Target, a bulb-type lectin domain-containing protein from Marasmiineae: MFLKQLLCVTALLASALSQSFVYPYGDELPENGALERGYGLISPSGAVTFGLTESGDLLLSALGKTLWSVTGTDASFVIMQPDGNLVAYTAQFVPVWFTNTVGNDHPYNLLCQDDGNLVLYEGGNIPVWYTNTAGQVP

Starting binder, a 117-residue nanobody (VHH): EVQLVESGGGLVQPGRSLTLSCAASGFTYPILVMGWYRQAPGKQRELVAAILASLTYYADSVKGRFTISRDNAKNSIYLQMNSLRPEDTALYYCAAAESRDIRRKYWGQGTQVTVSS

The two are predicted to dock like this:
Amino acid sequence: MFLKQLLCVTALLASALSQSFVYPYGDELPENGALERGYGLISPSGAVTFGLTESGDLLLSALGKTLWSVTGTDASFVIMQPDGNLVAYTAQFVPVWFTNTVGNDHPYNLLCQDDGNLVLYEGGNIPVWYTNTAGQVP
Amino acid sequence: EVQLVESGGGLVQPGRSLTLSCAASGFTYPILVMGWYRQAPGKQRELVAAILASLTYYADSVKGRFTISRDNAKNSIYLQMNSLRPEDTALYYCAAAESRDIRRKYWGQGTQVTVSS
């Protein structure tokens, strides 16, 4: 019986360009902070990034590996609203994705963490939403 | 009870300016998105400008001529309309969404803007 392994198929990911963001907030999106297309958060070590791509996708990556994403929306920005909801909107302010985390225990902030997790904190220290990607940094 | 009350419409000549105002009251939860829509006769209602926190949106047809602003203390928004054109003639509506149901919009009754020689 003869069978050889051949390096054969390269799964080419043409969208790697979307991982290069501008980081005006560093690792933390505060209340009323917003990320337009091409903007993101970067973890303190620089290993983990979150952002809104030029195609409107939410993308969480670590060292080139996609950890979590939201695709197929027409999002133009994502905002950490003071009501506790993290919302992606079209350019016309139509909500197209949200965490549904409305509450009253300020402050609300979104942290891009070195452990690979993206976490929405209530009251500065209580996680109320997260991507559940901790430990996935390569 | 939720109310949005527009004012400031009128008849003006092309090239002139108007300021529209919208006062919001009766909201139980914070008002997050506010904006101006307009509807000309025989056309669909279209978004003109909107404001959310410090973010603003403008339709391409009004960029550079219209400015939306917000006074949170008064729960009010304003639309400064400069260099008005006949195609800006429409019924202008204030709209708002509150935090509890962000897909639902509340509407005012509208204020008429007519730009004519």

The site combined strand residues of the target, including Phe77, Ile79, Tyr89 and Phe98, with loop residues, including Asp83 and the stretch from Ala91 to Pro95. The starting nanobody met it mainly through its three binding loops (CDR1, CDR2 and CDR3), with several side chains gathered around target Phe93. Numbering is sequential along each chain and follows no antibody scheme. All structures and changes in binding described here were computed, not measured.

## Round 1: Ile51Gln

Binder Ile51, in CDR2, only grazed target Phe93. When the binder was modified by Ile51Gln, its predicted affinity fell, and the starting design was retained.

The variant could not be placed on the target with confidence. Since the isoleucine made so little contact, it may have mattered more as hydrophobic support for CDR2, a role that suits polar glutamine poorly.

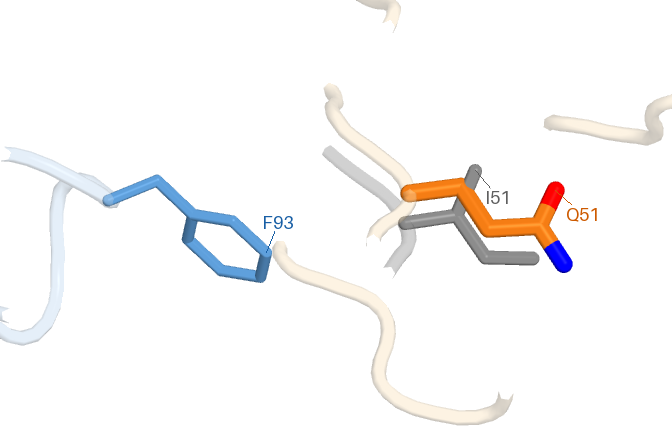
Ile51Gln beside target Phe93, with the old side chain in gray, the new one in orange and the target in blue. The close-ups each come from a single predicted structure, whose polar contacts are dashed; the description keeps to bonds found in a majority of the models.

## Round 2: Leu55Arg

Binder Leu55, in CDR2, lay against target Phe77 and Phe93. The predicted effect of Leu55Arg was a large improvement over the starting design, and the edit was carried forward.

Arg55 kept both aromatic contacts and added a salt bridge to target Glu36. Its aliphatic stem probably stood in for leucine while its positive tip reached the acid.

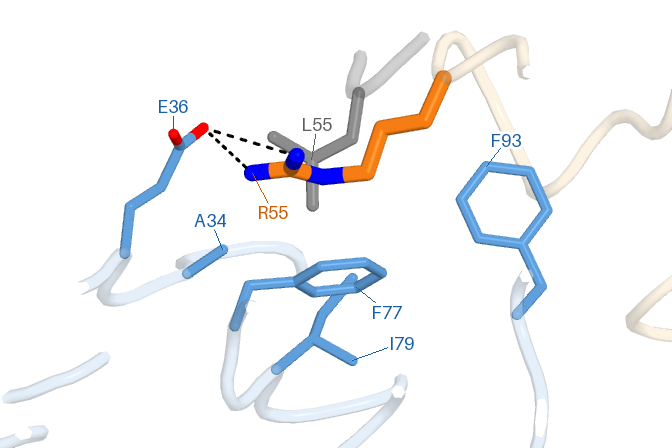
Leu55Arg with target Glu36, Phe77 and Phe93.

## Round 3: Leu32Ile

In CDR1, binder Leu32 touched target Gln81 and Asp83. The computed outcome of Leu32Ile was a large gain in binding, so it joined Leu55Arg in the best design so far.

Ile32 touched only Asp83, and binder Leu52 lost its contact with target Phe77. These contacts did not explain the gain. Isoleucine branches closer to the backbone and may have favored a different loop shape.

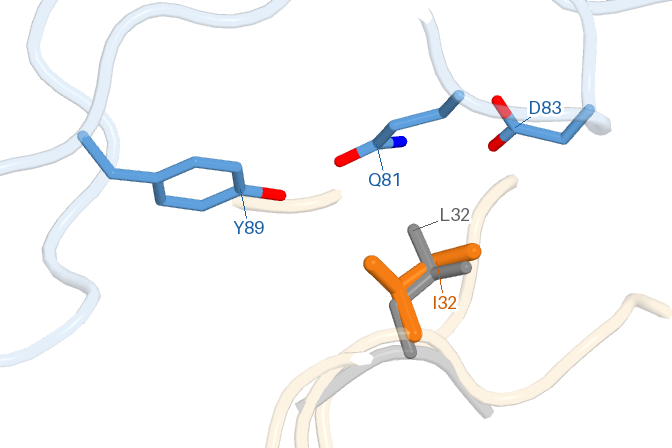
Leu32Ile with target Gln81, Asp83 and Tyr89.

## Round 4: Leu52Val

Binder Leu52, in CDR2, rested on target Tyr89 and Phe93. Carrying Leu52Val, the binder was predicted to bind far less well than the best design so far, and leucine stayed.

Val52 still met Phe93 but no longer reached Tyr89. With one carbon fewer, it was probably too short to span the two rings.

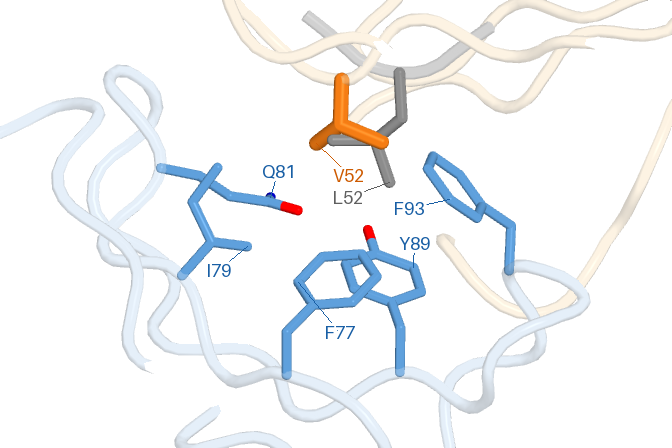
Leu52Val with target Phe77, Ile79, Tyr89 and Phe93.

## Round 5: Val33Leu

Binder Val33, in CDR1, was in contact with target Phe93. With Val33Leu introduced, modelled affinity dropped, and the edit was set aside.

Leu33 touched the same ring, and binder Leu52 regained target Phe77. The longer side chain found no new partner of its own and may have disturbed the fit around Phe93.

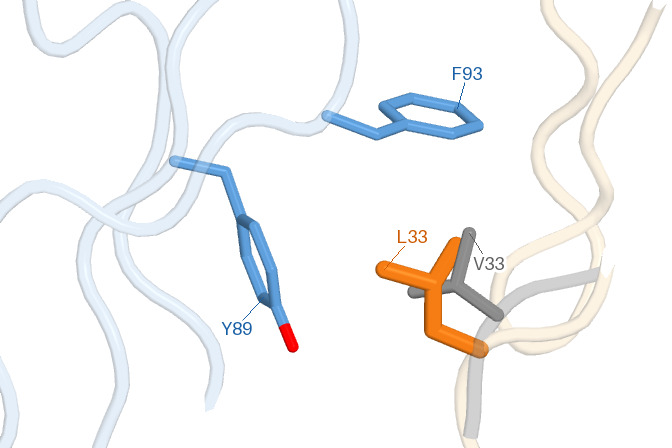
Val33Leu with target Tyr89 and Phe93.

## Round 6: Arg103Phe

In CDR3, binder Arg103 leaned on target Phe98. The effect of Arg103Phe was weaker predicted binding than in the best design so far, so arginine was kept.

Phe103 touched target Pro95 and Val96 as well as Phe98, yet the wider contact did not help. A positive charge can interact favorably with an aromatic ring and also tolerates water, and either property may have favored arginine.

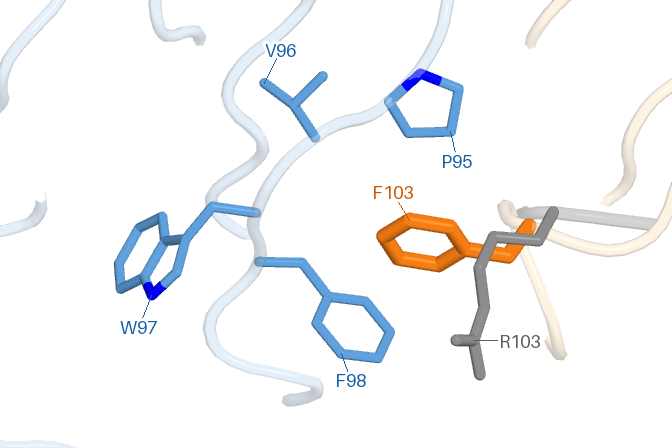
Arg103Phe with target Pro95, Val96 and Phe98.

## Round 7: Ala50Trp

The methyl group of binder Ala50, in CDR2, sat against target Phe93. The modelled outcome of Ala50Trp was a large loss of binding, and the edit was dropped.

No reliable bound arrangement emerged. The bulky indole probably could not fit in the space where Phe93 approached the nanobody.

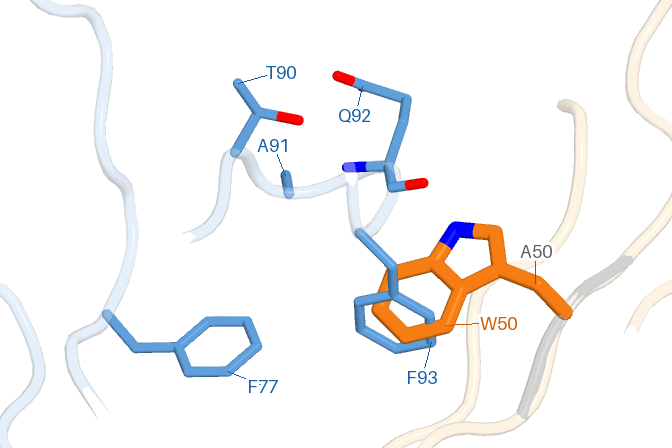
Ala50Trp laid onto the earlier design's pose, with target Ala91, Gln92 and Phe93.

## Round 8: Ile102Leu

Binder Ile102, in CDR3, touched target Tyr89, Pro95 and Phe98. Carrying Ile102Leu, the binder was impaired in predicted binding, and isoleucine remained.

Leu102 held on to Pro95 and picked up target Val87, but lost both aromatic partners. The two side chains are isomers, so the position of the branch probably decided the fit.

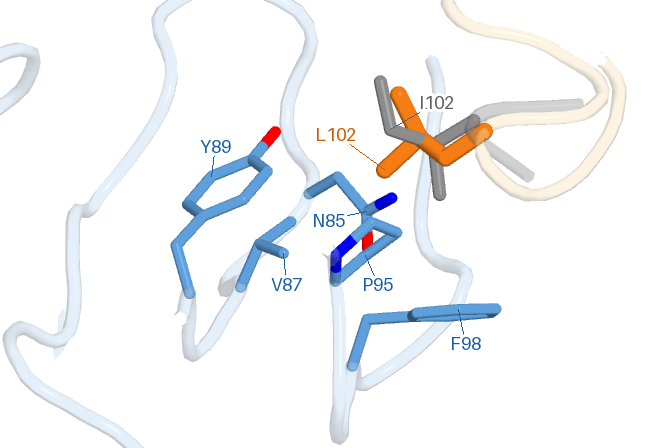
Ile102Leu with target Val87, Tyr89, Pro95 and Phe98.

## Round 9: Ala53Gln

Binder Ala53, in CDR2, made only glancing contact with target Asn32. After Ala53Gln, predicted affinity held about steady, and the best design so far was unchanged.

Gln53 formed a hydrogen bond to Asn32. Such a bond may only have repaid the cost of displacing water and ordering a flexible side chain.

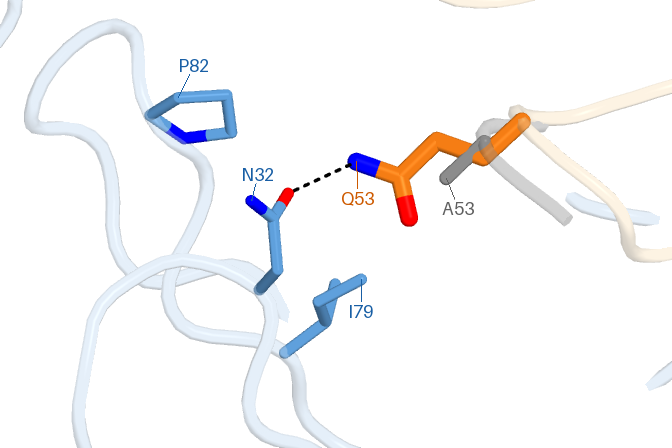
Ala53Gln with target Asn32, Ile79 and Pro82.

## Round 10: Thr56Gln

Binder Thr56, also in CDR2, just brushed target Phe93. Thr56Gln left computed binding comparable to that of the best design so far and was not adopted.

Gln56 had equally little contact with the ring, which suggested that neither side chain contributed much to the interface.

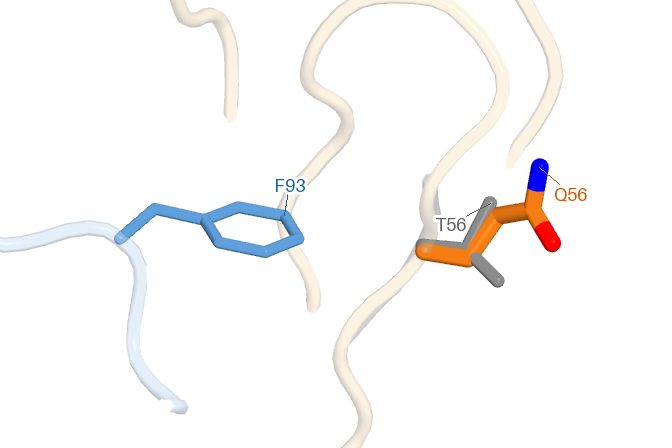
Thr56Gln with target Phe93.

## Round 11: Arg55Ile

Binder Arg55 paired with target Glu36 while lying along Phe77 and Phe93. The predicted outcome of Arg55Ile was a loss of binding, so arginine stayed.

Ile55 kept the aromatic contacts but gave up the salt bridge, and new contacts from binder Leu52 to target Phe77 and Ile79 did not compensate. Both leucine and isoleucine had now trailed arginine here, pointing to the charge pair as its likely advantage.

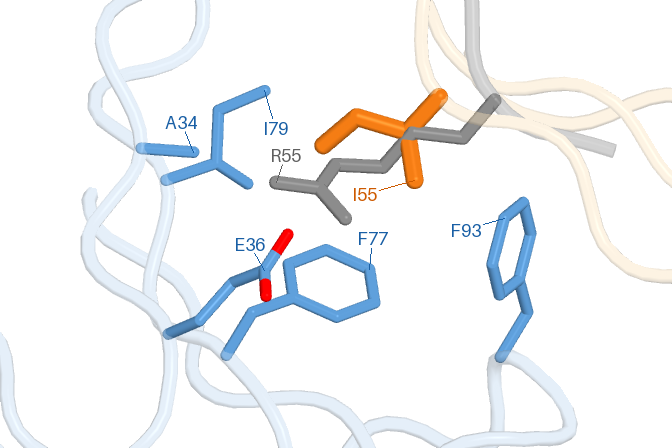
Arg55Ile with target Glu36, Phe77, Ile79 and Phe93.

## Round 12: Ala97Arg

Binder Ala97, in CDR3, had no consistent contact with the target. Carrying Ala97Arg, the binder improved in predicted binding, and the edit was kept alongside Leu32Ile + Leu55Arg.

Arg97 reached target Pro95. No salt bridge appeared, so the gain may have come from a long side chain settling against a loop that alanine could not reach.

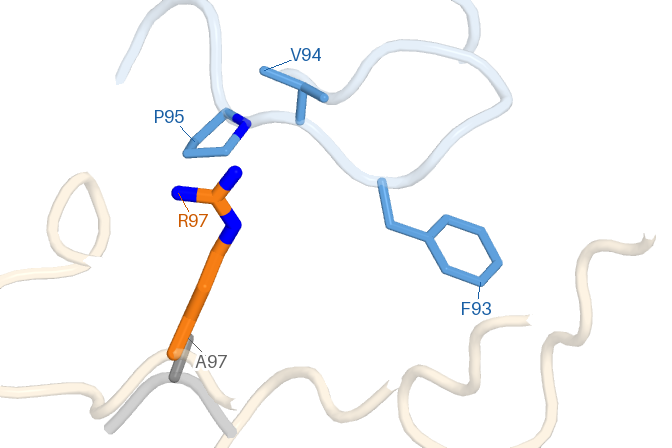
Ala97Arg with target Phe93, Val94 and Pro95.

## Round 13: Leu52Phe

In the updated design, binder Leu52 still bridged target Tyr89 and Phe93. When Leu52Phe was introduced, computed affinity fell sharply, and the edit was discarded.

Phe52 added target Phe77 and Ile79 to those contacts, but binder Val33 lost a contact with Tyr89. The rigid ring may have crowded its neighbors. Together with the valine result, this suggested a space closely matched to leucine.

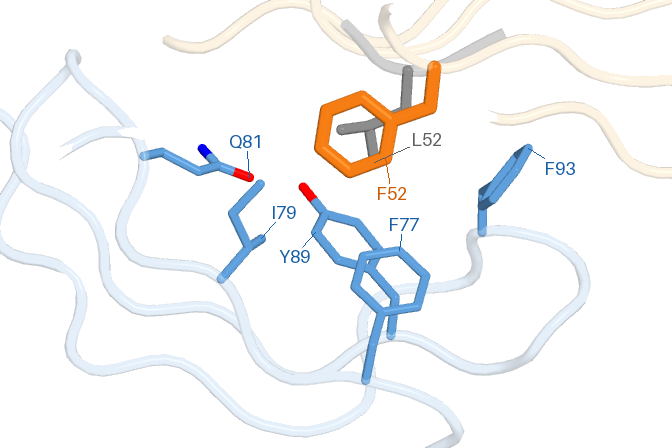
Leu52Phe with target Phe77, Ile79, Tyr89 and Phe93.

## Round 14: Ala50Arg

Binder Ala50 was still next to target Phe93. The effect of Ala50Arg was a steep reduction in predicted binding relative to the best design so far, and alanine was retained.

As with tryptophan, the position of the variant on the target was uncertain. Two large side chains of different chemistry had fared alike, which implied a lack of room.

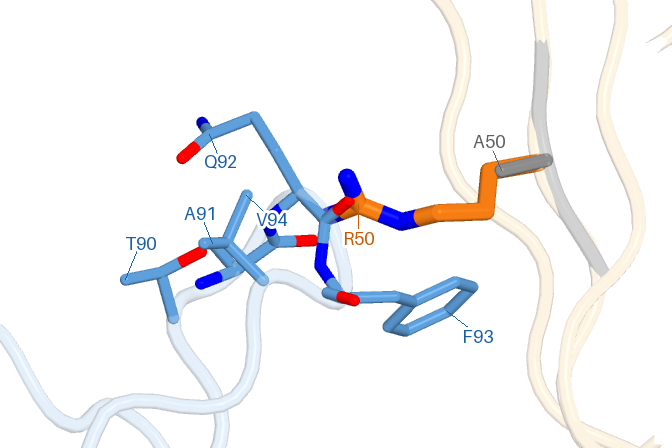
Ala50Arg laid onto the earlier design's pose, with target Gln92, Phe93 and Val94.

## Round 15: Arg97Lys

Binder Arg97 rested against target Pro95. The computed outcome of Arg97Lys was a large loss of binding, so arginine remained.

Lys97 traded that contact for a hydrogen bond to the backbone of target Phe93. Elsewhere, binder Ile102 gained target Val87, and binder Val33 lost target Tyr89. Positive charge alone appeared insufficient, and the flat guanidinium group of arginine may have fitted the proline better than the compact amine of lysine.

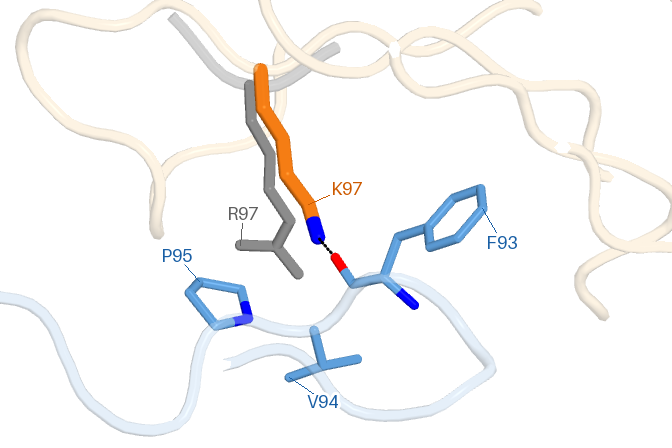
Arg97Lys with target Phe93, Val94 and Pro95.

## The best design and what this target favors

The best design overall carried Leu32Ile + Leu55Arg + Ala97Arg. It was predicted to bind far better than the start, and its interface was modelled with confidence.

Final sequence: EVQLVESGGGLVQPGRSLTLSCAASGFTYPIIVMGWYRQAPGKQRELVAAILASRTYYADSVKGRFTISRDNAKNSIYLQMNSLRPEDTALYYCAARESRDIRRKYWGQGTQVTVSS

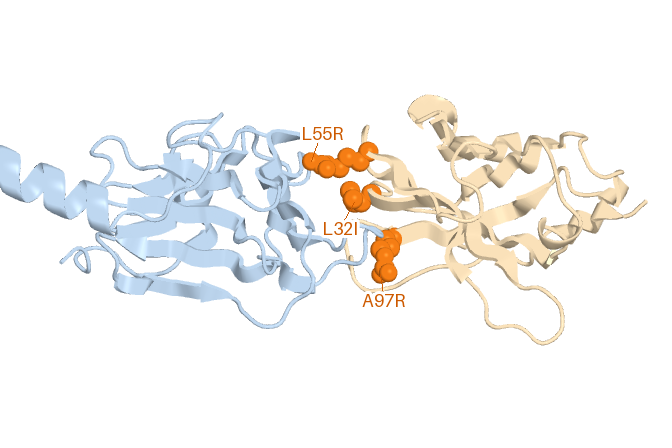
The whole final complex, with the target in pale blue, the binder in pale orange and the side chains of Leu32Ile + Leu55Arg + Ala97Arg as orange spheres.

The predictions favored a binder that surrounded target Phe93, here with Val33, Ala50, Leu52, Arg55 and Tyr57. Size appeared critical in this cluster: a very small side chain at 50, compact valine at 33 and leucine at 52, the last two also reaching target Tyr89. Position 55 did best with arginine, which combined contact with the aromatic rings and a salt bridge to target Glu36. Isoleucine was preferred at 32, although it was not among the final direct contacts.

In CDR3, the predictions favored arginine at 97 against target Pro95, isoleucine at 102 across Pro95 and Phe98, and arginine at 103 on Phe98. Binder Leu47 and Ser99 touched target Gln92 and Asp83 respectively, but like Tyr57 they were never varied. Glutamine at 53 or 56 made little difference.

The predictions argued against bulk at 50, a smaller or larger side chain at 52, polar glutamine at 51 and phenylalanine at 103. Even close substitutes, leucine at 33 or 102 and lysine at 97, lowered predicted binding, and extra contacts alone were no guide to a better design.